Student: The target is a calcineurin-like phosphoesterase domain-containing protein from Emiliania huxleyi.

Target sequence: MDHMQWYSVYGNHDYEAPDWRCGCLSDPKQCHQVQKHGARHRNTSWYMPSTYYHARPLPGVNIEVVALDMNAADASKSCPWLVQSEGCSPAQCLRTLAEREVASARMLRERVAANRGGNLLVVSHYPTDFLLGRRPGGIDTIGLLRSHETRISYFGGHRHATAAHESGYAGTASIAPNRNWLTGGGGGWACDGQQGFLVGEIMADGRAVNVETVLIDDARCCTDP

Starting minibinder: QKYWFNVVDGSIYHEPYTEEEKKKKKKKKKDGGEVTIDLNDPEDANLSVEELFKKGVELLLKQ

Here is the predicted structure of the unmutated complex.
Amino acid sequence: MDHMQWYSVYGNHDYEAPDWRCGCLSDPKQCHQVQKHGARHRNTSWYMPSTYYHARPLPGVNIEVVALDMNAADASKSCPWLVQSEGCSPAQCLRTLAEREVASARMLRERVAANRGGNLLVVSHYPTDFLLGRRPGGIDTIGLLRSHETRISYFGGHRHATAAHESGYAGTASIAPNRNWLTGGGGGWACDGQQGFLVGEIMADGRAVNVETVLIDDARCCTDP
Amino acid sequence: QKYWFNVVDGSIYHEPYTEEEKKKKKKKKKDGGEVTIDLNDPEDANLSVEELFKKGVELLLKQ
Repeated sequence: MDHMQWYSVYGNHDYEAPDWRCGCLSDPKQCHQVQKHGARHRNTSWYMPSTYYHARPLPGVNIEVVALDMNAADASKSCPWLVQSEGCSPAQCLRTLAEREVASARMLRERVAANRGGNLLVVSHYPTDFLLGRRPGGIDTIGLLRSHETRISYFGGHRHATAAHESGYAGTASIAPNRNWLTGGGGGWACDGQQGFLVGEIMADGRAVNVETVLIDDARCCTDP
Repeated sequence: QKYWFNVVDGSIYHEPYTEEEKKKKKKKKKDGGEVTIDLNDPEDANLSVEELFKKGVELLLKQ
């Protein structure tokens, strides 16, 4: 039976609107979308044991998903000035996101070391240019991606392409890692542009290859400004 | 043995709707590496996520 695991990450809008409390919770397992981990709908299940995590999606295949919470890189949109009456403040949200970025970078470092020779699908809401110059916990995140780029495929979001995906970019090779894609507009807010998703192949040895674009043309998007 | 995987931005939005682009672009170009699913076609307007992924793979394989 074909079963589809949905490996999810938080973007700035998840912190802003549907789960505004998540930035106030020191334990990411208390976040609303994380609490849905394991929930099923038809042939799909929600896989999100934390706001950052790693998983082996295919037993017996040497590939690993590494999901990063890099929302500290866009904190002004991820920590809205509106805060709850439970004593959460913008400053507390900023600290929480900074801690999750440190934890994400530490996890990435651990997984590239532990999964030596294996392939990594690194996913984050943010394209890698948002990571430039950032050193969470003293860790050069771009440097890690560059040092292991033969084994890393990076998938980011956040940007909504209008005329073409930056994905015409499969591989913005000037920013690490060399295999670097953007899945802009997959959430339906790219009314003017390139809604779509990426399809790739995982080989028996765990390599991710042949990443291609499926565009979605849907005139129903952006009914409200 | 091969496995398919799909990648989508994790942001969750309602399906926004705009009328501009006028339009209909039912004209598919069968260039390698990119295909389009037209959800303005009533036949495809209510595809589930699984159905979208399957259709995407089917279209890519036909190139």

Tutor: All structures and binding changes here are computed predictions, unconfirmed by measurement.

Student: What do the binder mutations Lys2 to Glu and Ser11 to Leu do to affinity?

Tutor: They raise predicted affinity and become the baseline. Position 2 gives up its salt bridge to target Glu201, while position 11 grazes target Tyr7 instead of His125. The binder shifts, and its Glu50 hydrogen-bonds to target Asn43. These contacts don't clearly explain the gain.

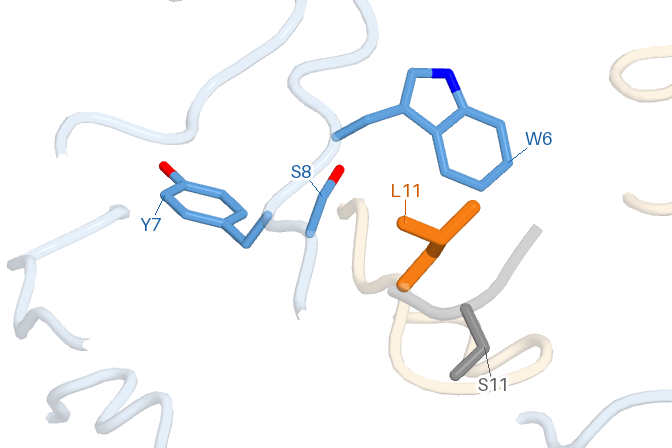
Ser11 to Leu near target Trp6, Tyr7 and Ser8, with the old binder overlaid on the new pose (old side chain gray, new orange, target blue). The close-ups each come from a single predicted structure, whose polar contacts are dashed; the text goes by what most predictions agree on, which may be fewer bonds.

Student: Is the Leu39 to Phe design a poorer binder than the baseline?

Tutor: Yes, it is predicted to be poorer. This loop leucine rests against target Ile216 and Asp218, and its backbone bonds to Asp217. Phenylalanine yields no reliable placement, perhaps because its ring is too bulky.

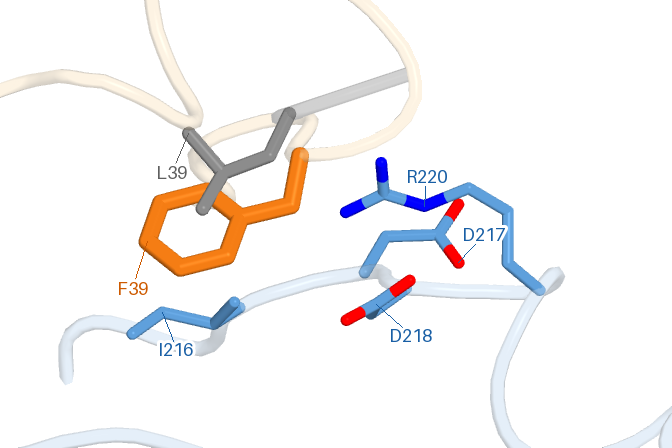
Leu39 to Phe near target Ile216, Asp217, Asp218 and Arg220.

Student: Do Tyr13 to Ser and Tyr17 to Ile disrupt association?

Tutor: No, modelled association improves, and both are kept. Tyr13 had no stable contact, whereas serine sits against target Met4 and Trp6. Position 17 loses its hydrogen bond to target Glu201. The smaller serine may let the binder's second strand settle closer as the pose shifts, but neither mutation is isolated.

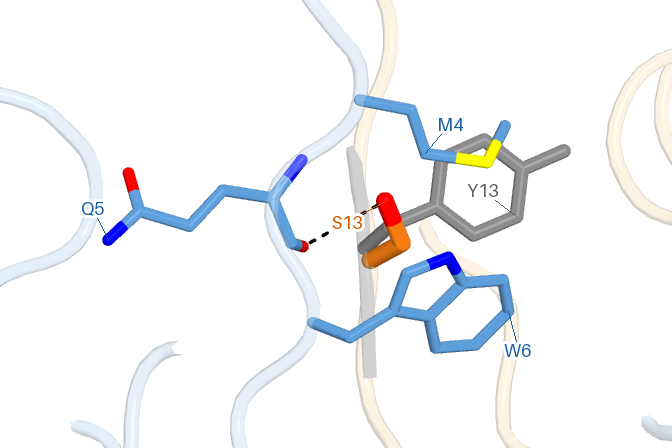
Tyr13 to Ser near target Met4, Gln5 and Trp6.

Student: Could you check whether Val7 to Arg with Leu11 to Ala gives the target a stronger partner?

Tutor: No, the predicted partner is far weaker. Val7, in the first strand, nestles against target Phe155 and Thr183, and Leu11 by now lies against target Trp6, Ser8 and Trp46. The pose changes and neither replacement keeps a stable contact. Arginine probably suits a greasy site poorly, and alanine may be too short.

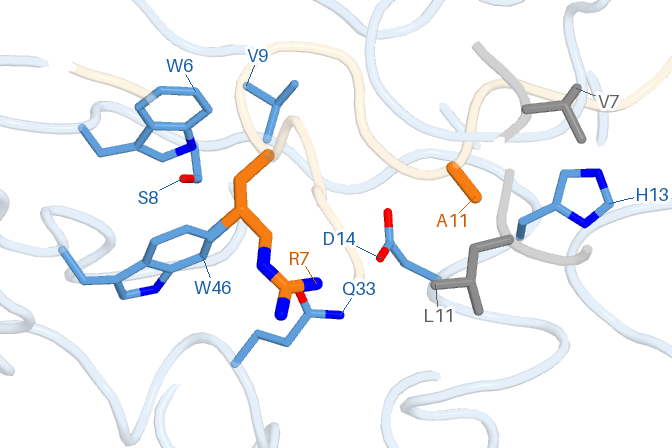
Val7 to Arg and Leu11 to Ala, with the old binder overlaid on the new pose, and target residues including Trp6, Ser8 and Trp46.

Student: Is weaker binding predicted for Asn6 to Met with Glu34 to Val?

Tutor: No, better binding is predicted, so this becomes the baseline. Methionine keeps asparagine's contact with target Trp6 and adds Phe197, plausibly because a flexible nonpolar chain suits aromatic rings. Val34 keeps target Leu215 but loses Thr213. Either mutation could be responsible.

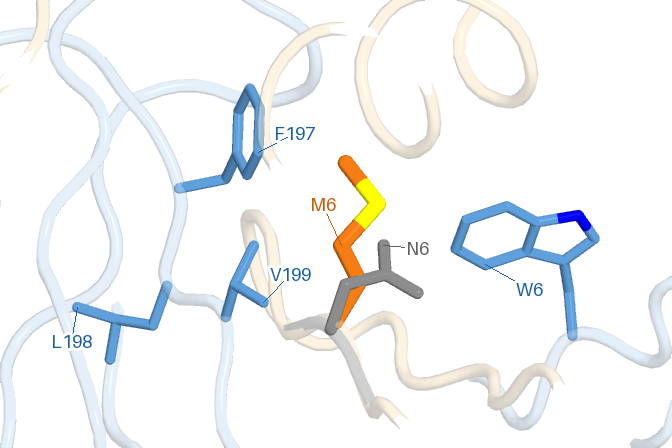
Asn6 to Met near target Trp6, Phe197, Leu198 and Val199.

Student: How would you categorise Tyr3 to Lys with Asp9 to Glu?

Tutor: Strongly affinity-reducing, by prediction, with no dependable pose. Tyr3 lies against target Leu58 and pairs backbones with Ile202. Asp9, in a tight loop, hydrogen-bonds to target Thr183 and Gly186. Losing the ring or lengthening the acid could each be to blame.

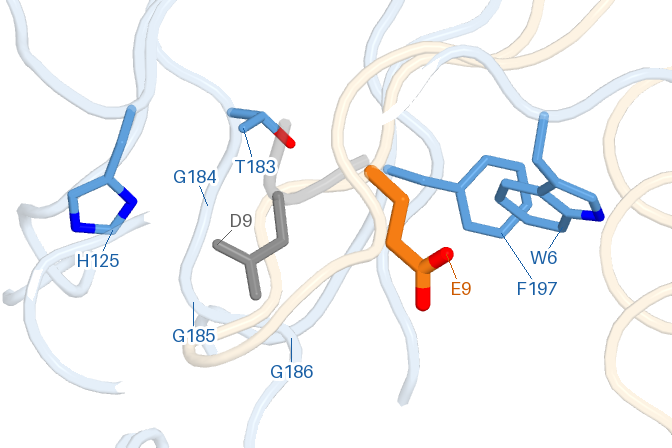
Asp9 to Glu near target His125, Thr183 and Gly186.

Student: What does Lys25 to Arg do to affinity?

Tutor: Nothing meaningful; predicted affinity holds steady and lysine stays. Both side chains reach from the first helix to form a salt bridge with target Glu201, so either positive group seems to serve.

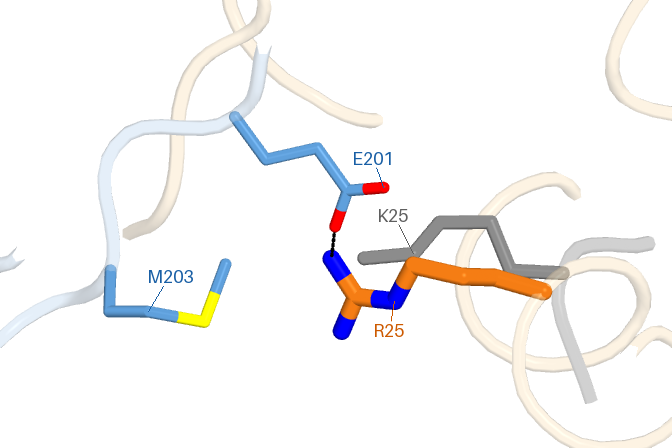
Lys25 to Arg near target Glu201 and Met203.

Student: Is the design with Leu11 to Tyr and His14 to Arg a poorer binder?

Tutor: Yes, far poorer in the prediction. Tyr11 hydrogen-bonds to target Asp14 but loses Trp6. Arg14 keeps histidine's contact with target Leu58 and bonds to the Pro57 backbone, while binder Lys25 loses its salt bridge. The new hydrogen bonds apparently don't compensate.

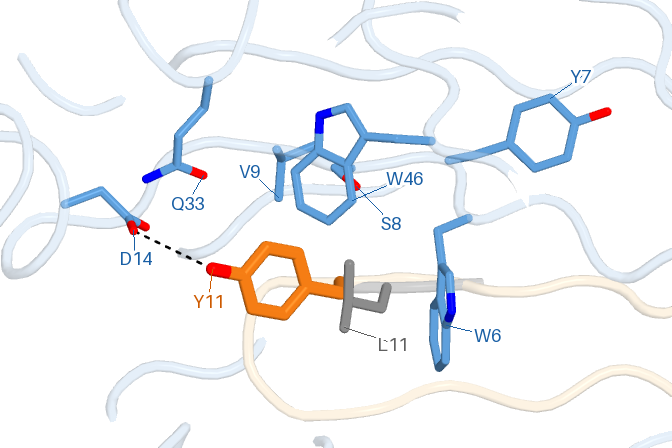
Leu11 to Tyr near target Trp6, Ser8, Asp14 and Trp46.

Student: Do Ser13 to Phe and His14 to Leu disrupt association?

Tutor: No, modelled association is about the same, so the baseline stands. Phe13 covers target Met4 and Trp6 but forfeits serine's hydrogen bond to the Gln5 backbone. Leu14 adds target Pro57 and Ile202, while binder Met6 loses Trp6. Gains and losses may cancel.

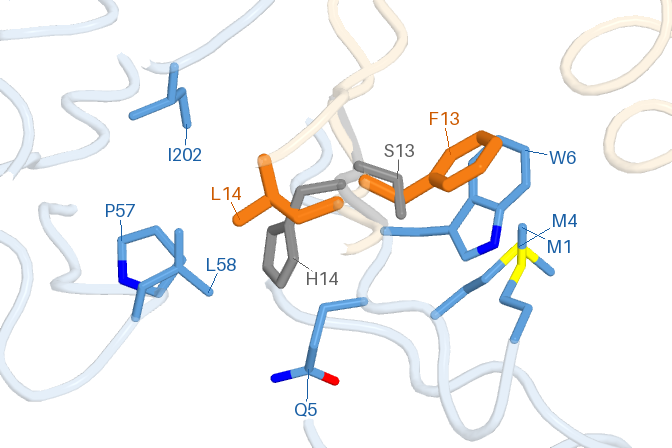
Ser13 to Phe and His14 to Leu near target Met4, Trp6, Pro57 and Leu58.

Student: Do Ile12 to Val and Leu60 to Ala make a stronger partner?

Tutor: No, a weaker one is predicted. Val12 keeps the backbone pairing with target Tyr7 but loses isoleucine's contacts with Val65, Leu121 and Val123. In the second helix, Leu60 covered target Val199, Glu212 and Val214, a patch alanine hardly reaches. Both probably leave hydrophobic surface underfilled.

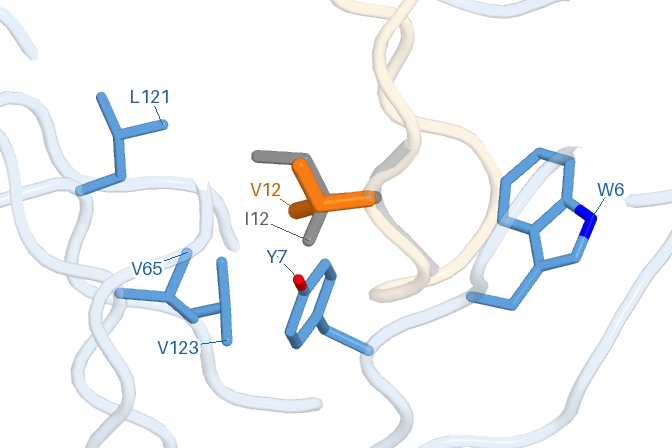
Ile12 to Val near target Tyr7, Val65, Leu121 and Val123.

Student: Would the Val8 to Ile design be expected to bind less well?

Tutor: No, better binding is expected, and it joins the baseline. Isoleucine retains target Gly186 and Phe197 and also reaches Trp6. The extra carbon likely fills a gap while preserving the branched shape that strands favor.

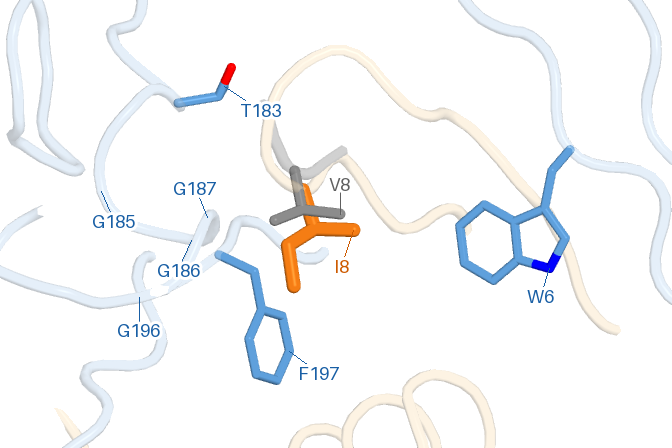
Val8 to Ile near target Trp6, Gly186 and Phe197.

Student: Which category fits Ile12 to Leu with Asn40 to Asp?

Tutor: Strongly affinity-reducing, as computed. Leu12 holds neither isoleucine's packing nor its backbone pairing with target Tyr7. Asp40 loses asparagine's hydrogen bonds to target Asp217 and puts negative charge beside Asp217 and Asp218. Altered branching and repulsion may both contribute.

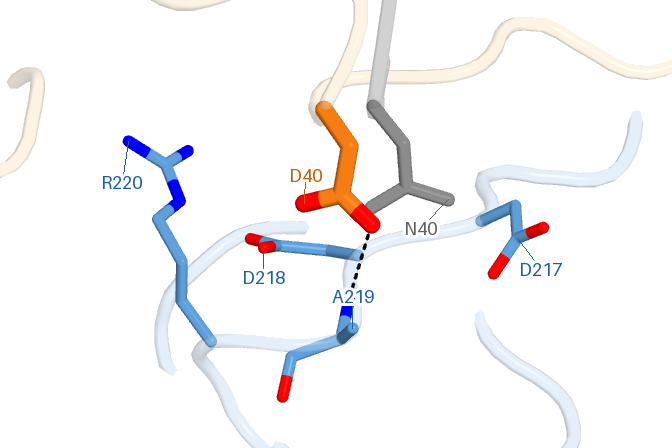
Asn40 to Asp near target Asp217, Asp218, Ala219 and Arg220.

Student: What does Gly10 to Leu do to affinity?

Tutor: It lowers predicted affinity sharply. This loop glycine lightly brushes target Tyr7, Ser8, Val9, Val123 and Thr183. With leucine the binder shifts, and its Tyr3 loses target Leu58 and Ile202. The turn probably needs glycine's small size or flexibility.

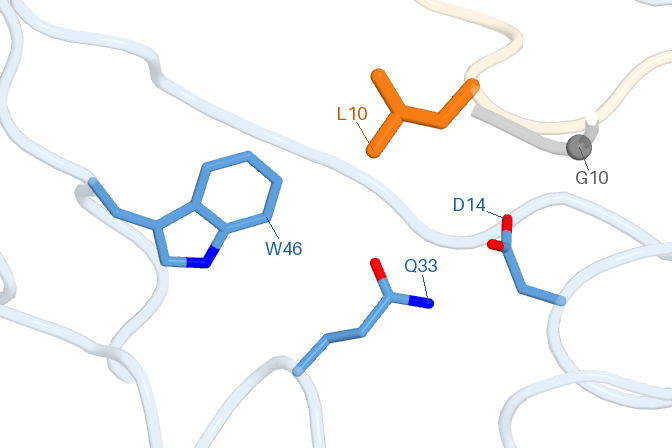
Gly10 to Leu, with the old binder overlaid on the new pose, and target Asp14, Gln33 and Trp46.

Student: Is the design with Lys28 to Arg and Asp31 to Lys a poorer binder?

Tutor: No, it is predicted to be better, and both carry forward. Neither original loop residue had a stable contact. Arg28 forms a salt bridge with target Glu212, while Lys31 stays free. The bridge may help, as may added positive charge near an acidic surface.

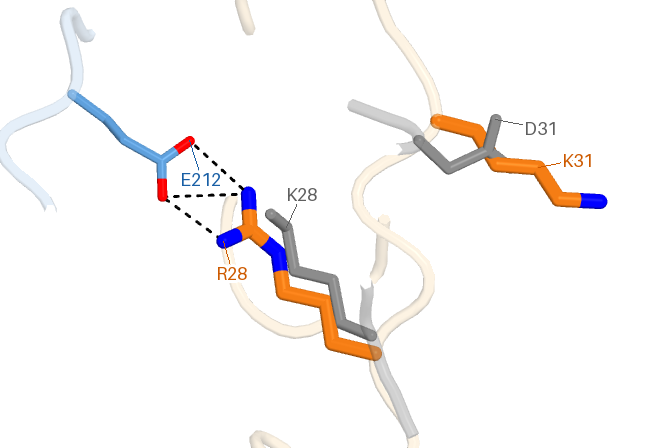
Lys28 to Arg and Asp31 to Lys, with target Glu212.

Student: Do Asp9 to Leu and Ala45 to Asp disrupt association?

Tutor: Yes, severely in the model, leaving no trustworthy pose. Asp9 paired backbones with target Thr183 and touched Gly186, while the Ala45 backbone bonded to target Arg220. Both designs replacing Asp9 fare badly, hinting that it supports the turn, though each carries another mutation.

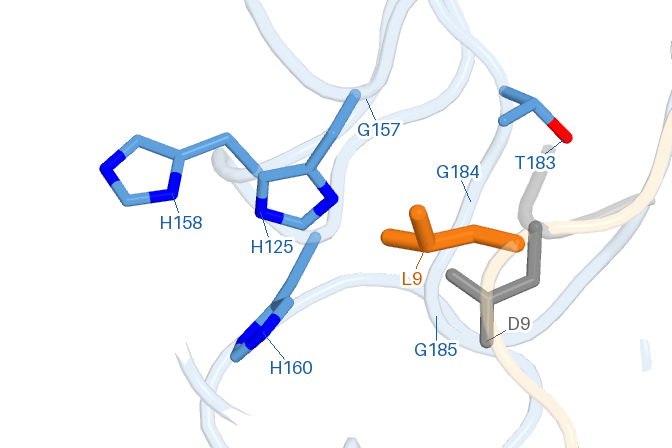
Asp9 to Leu near target His125, His158 and Thr183.

Student: Does Asp38 to Glu give the target a stronger partner?

Tutor: No, a weaker one is expected. Either acid, in the third strand, sits near target Asp217, so the repulsion remains. With glutamate, binder Asn40 loses its hydrogen bonds to target Asp217 and Ala219, suggesting the longer chain unsettles the adjoining loop.

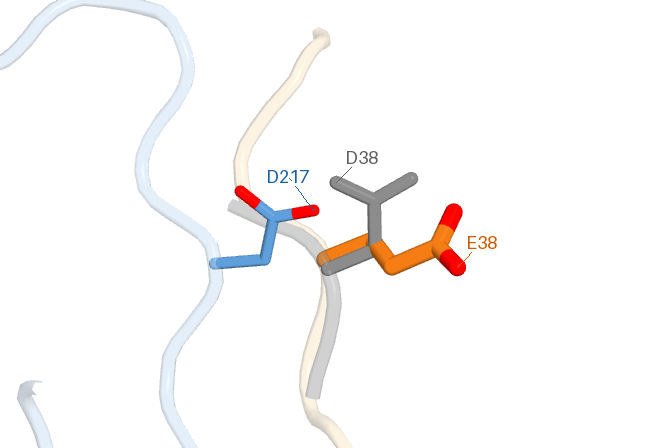
Asp38 to Glu near target Asp217.

Student: Is weaker binding predicted for Lys25 to Gln with Leu60 to Glu?

Tutor: Yes, weaker binding is predicted. Gln25 reduces the salt bridge with target Glu201 to a hydrogen bond. Glu60 abandons target Val199 and Val214 and meets the like charge of Glu212. Both plausibly suit this acidic, partly greasy surface less well.

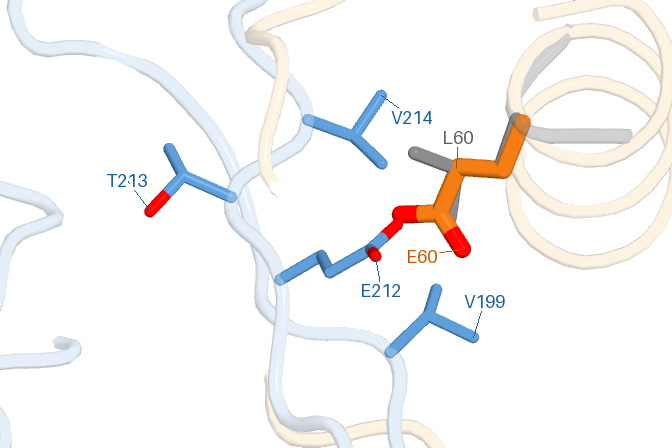
Leu60 to Glu near target Val199, Glu212 and Val214.

Student: How would you categorise Phe5 to Ile with His14 to Tyr?

Tutor: Affinity-reducing, by prediction. Ile5 keeps the backbone pairing with target Gly200 but loses phenylalanine's reach to Leu121, Phe155, Glu201 and Ala208. Tyr14 gains packing against target Tyr7, Leu121 and Ile202 but drops histidine's hydrogen bond to Pro57. The added packing apparently cannot offset the losses.

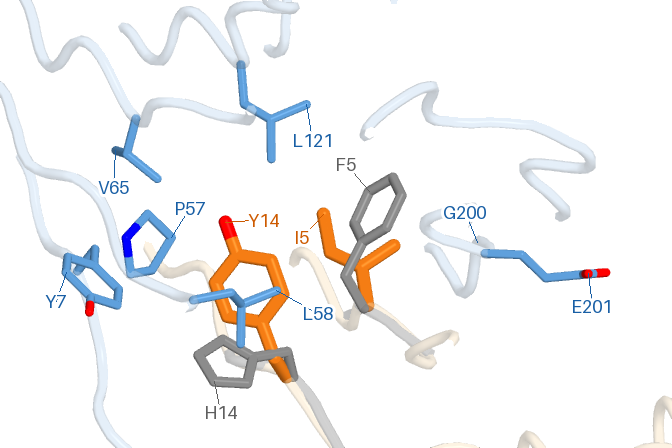
Phe5 to Ile and His14 to Tyr near target Tyr7, Leu58, Leu121 and Gly200.

Student: Which design is best overall?

Tutor: The baseline that gained Arg28 and Lys31. It has a confidently modelled interface and is predicted to bind far better than the start.

Its sequence: QEYWFMVIDGLISHEPITEEEKKKKKKRKKKGGVVTIDLNDPEDANLSVEELFKKGVELLLKQ

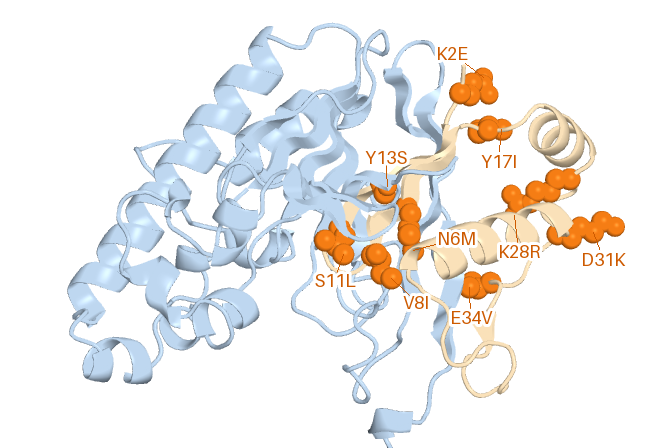
The final complex, target pale blue and binder pale orange, with side chains that differ from the start as orange spheres.

Student: What does this target want from a binder?

Tutor: The predictions favor strands that pair backbones with the target around Tyr7, Leu198 to Ile202, and Leu215 to Asp217, backed by well-fitted hydrophobic side chains. On the binder, that means an aromatic Phe5, branched Val7 and Ile12, and Met6, Ile8 and Leu11 around target Trp6, with leucines at 39 and 60. They also favor positive residues at 25 and 28 facing target Glu201 and Glu212, Asp9 and Gly10 in the turn, and a neutral Asn40 bonding to target Asp217.

They disfavor extra bulk at 10 or 39 and a longer acid at 38. Judging from paired mutations, they also argue against shrinking the hydrophobic anchors, putting charge in their place, or adding acids beside target Glu212, Asp217 and Asp218.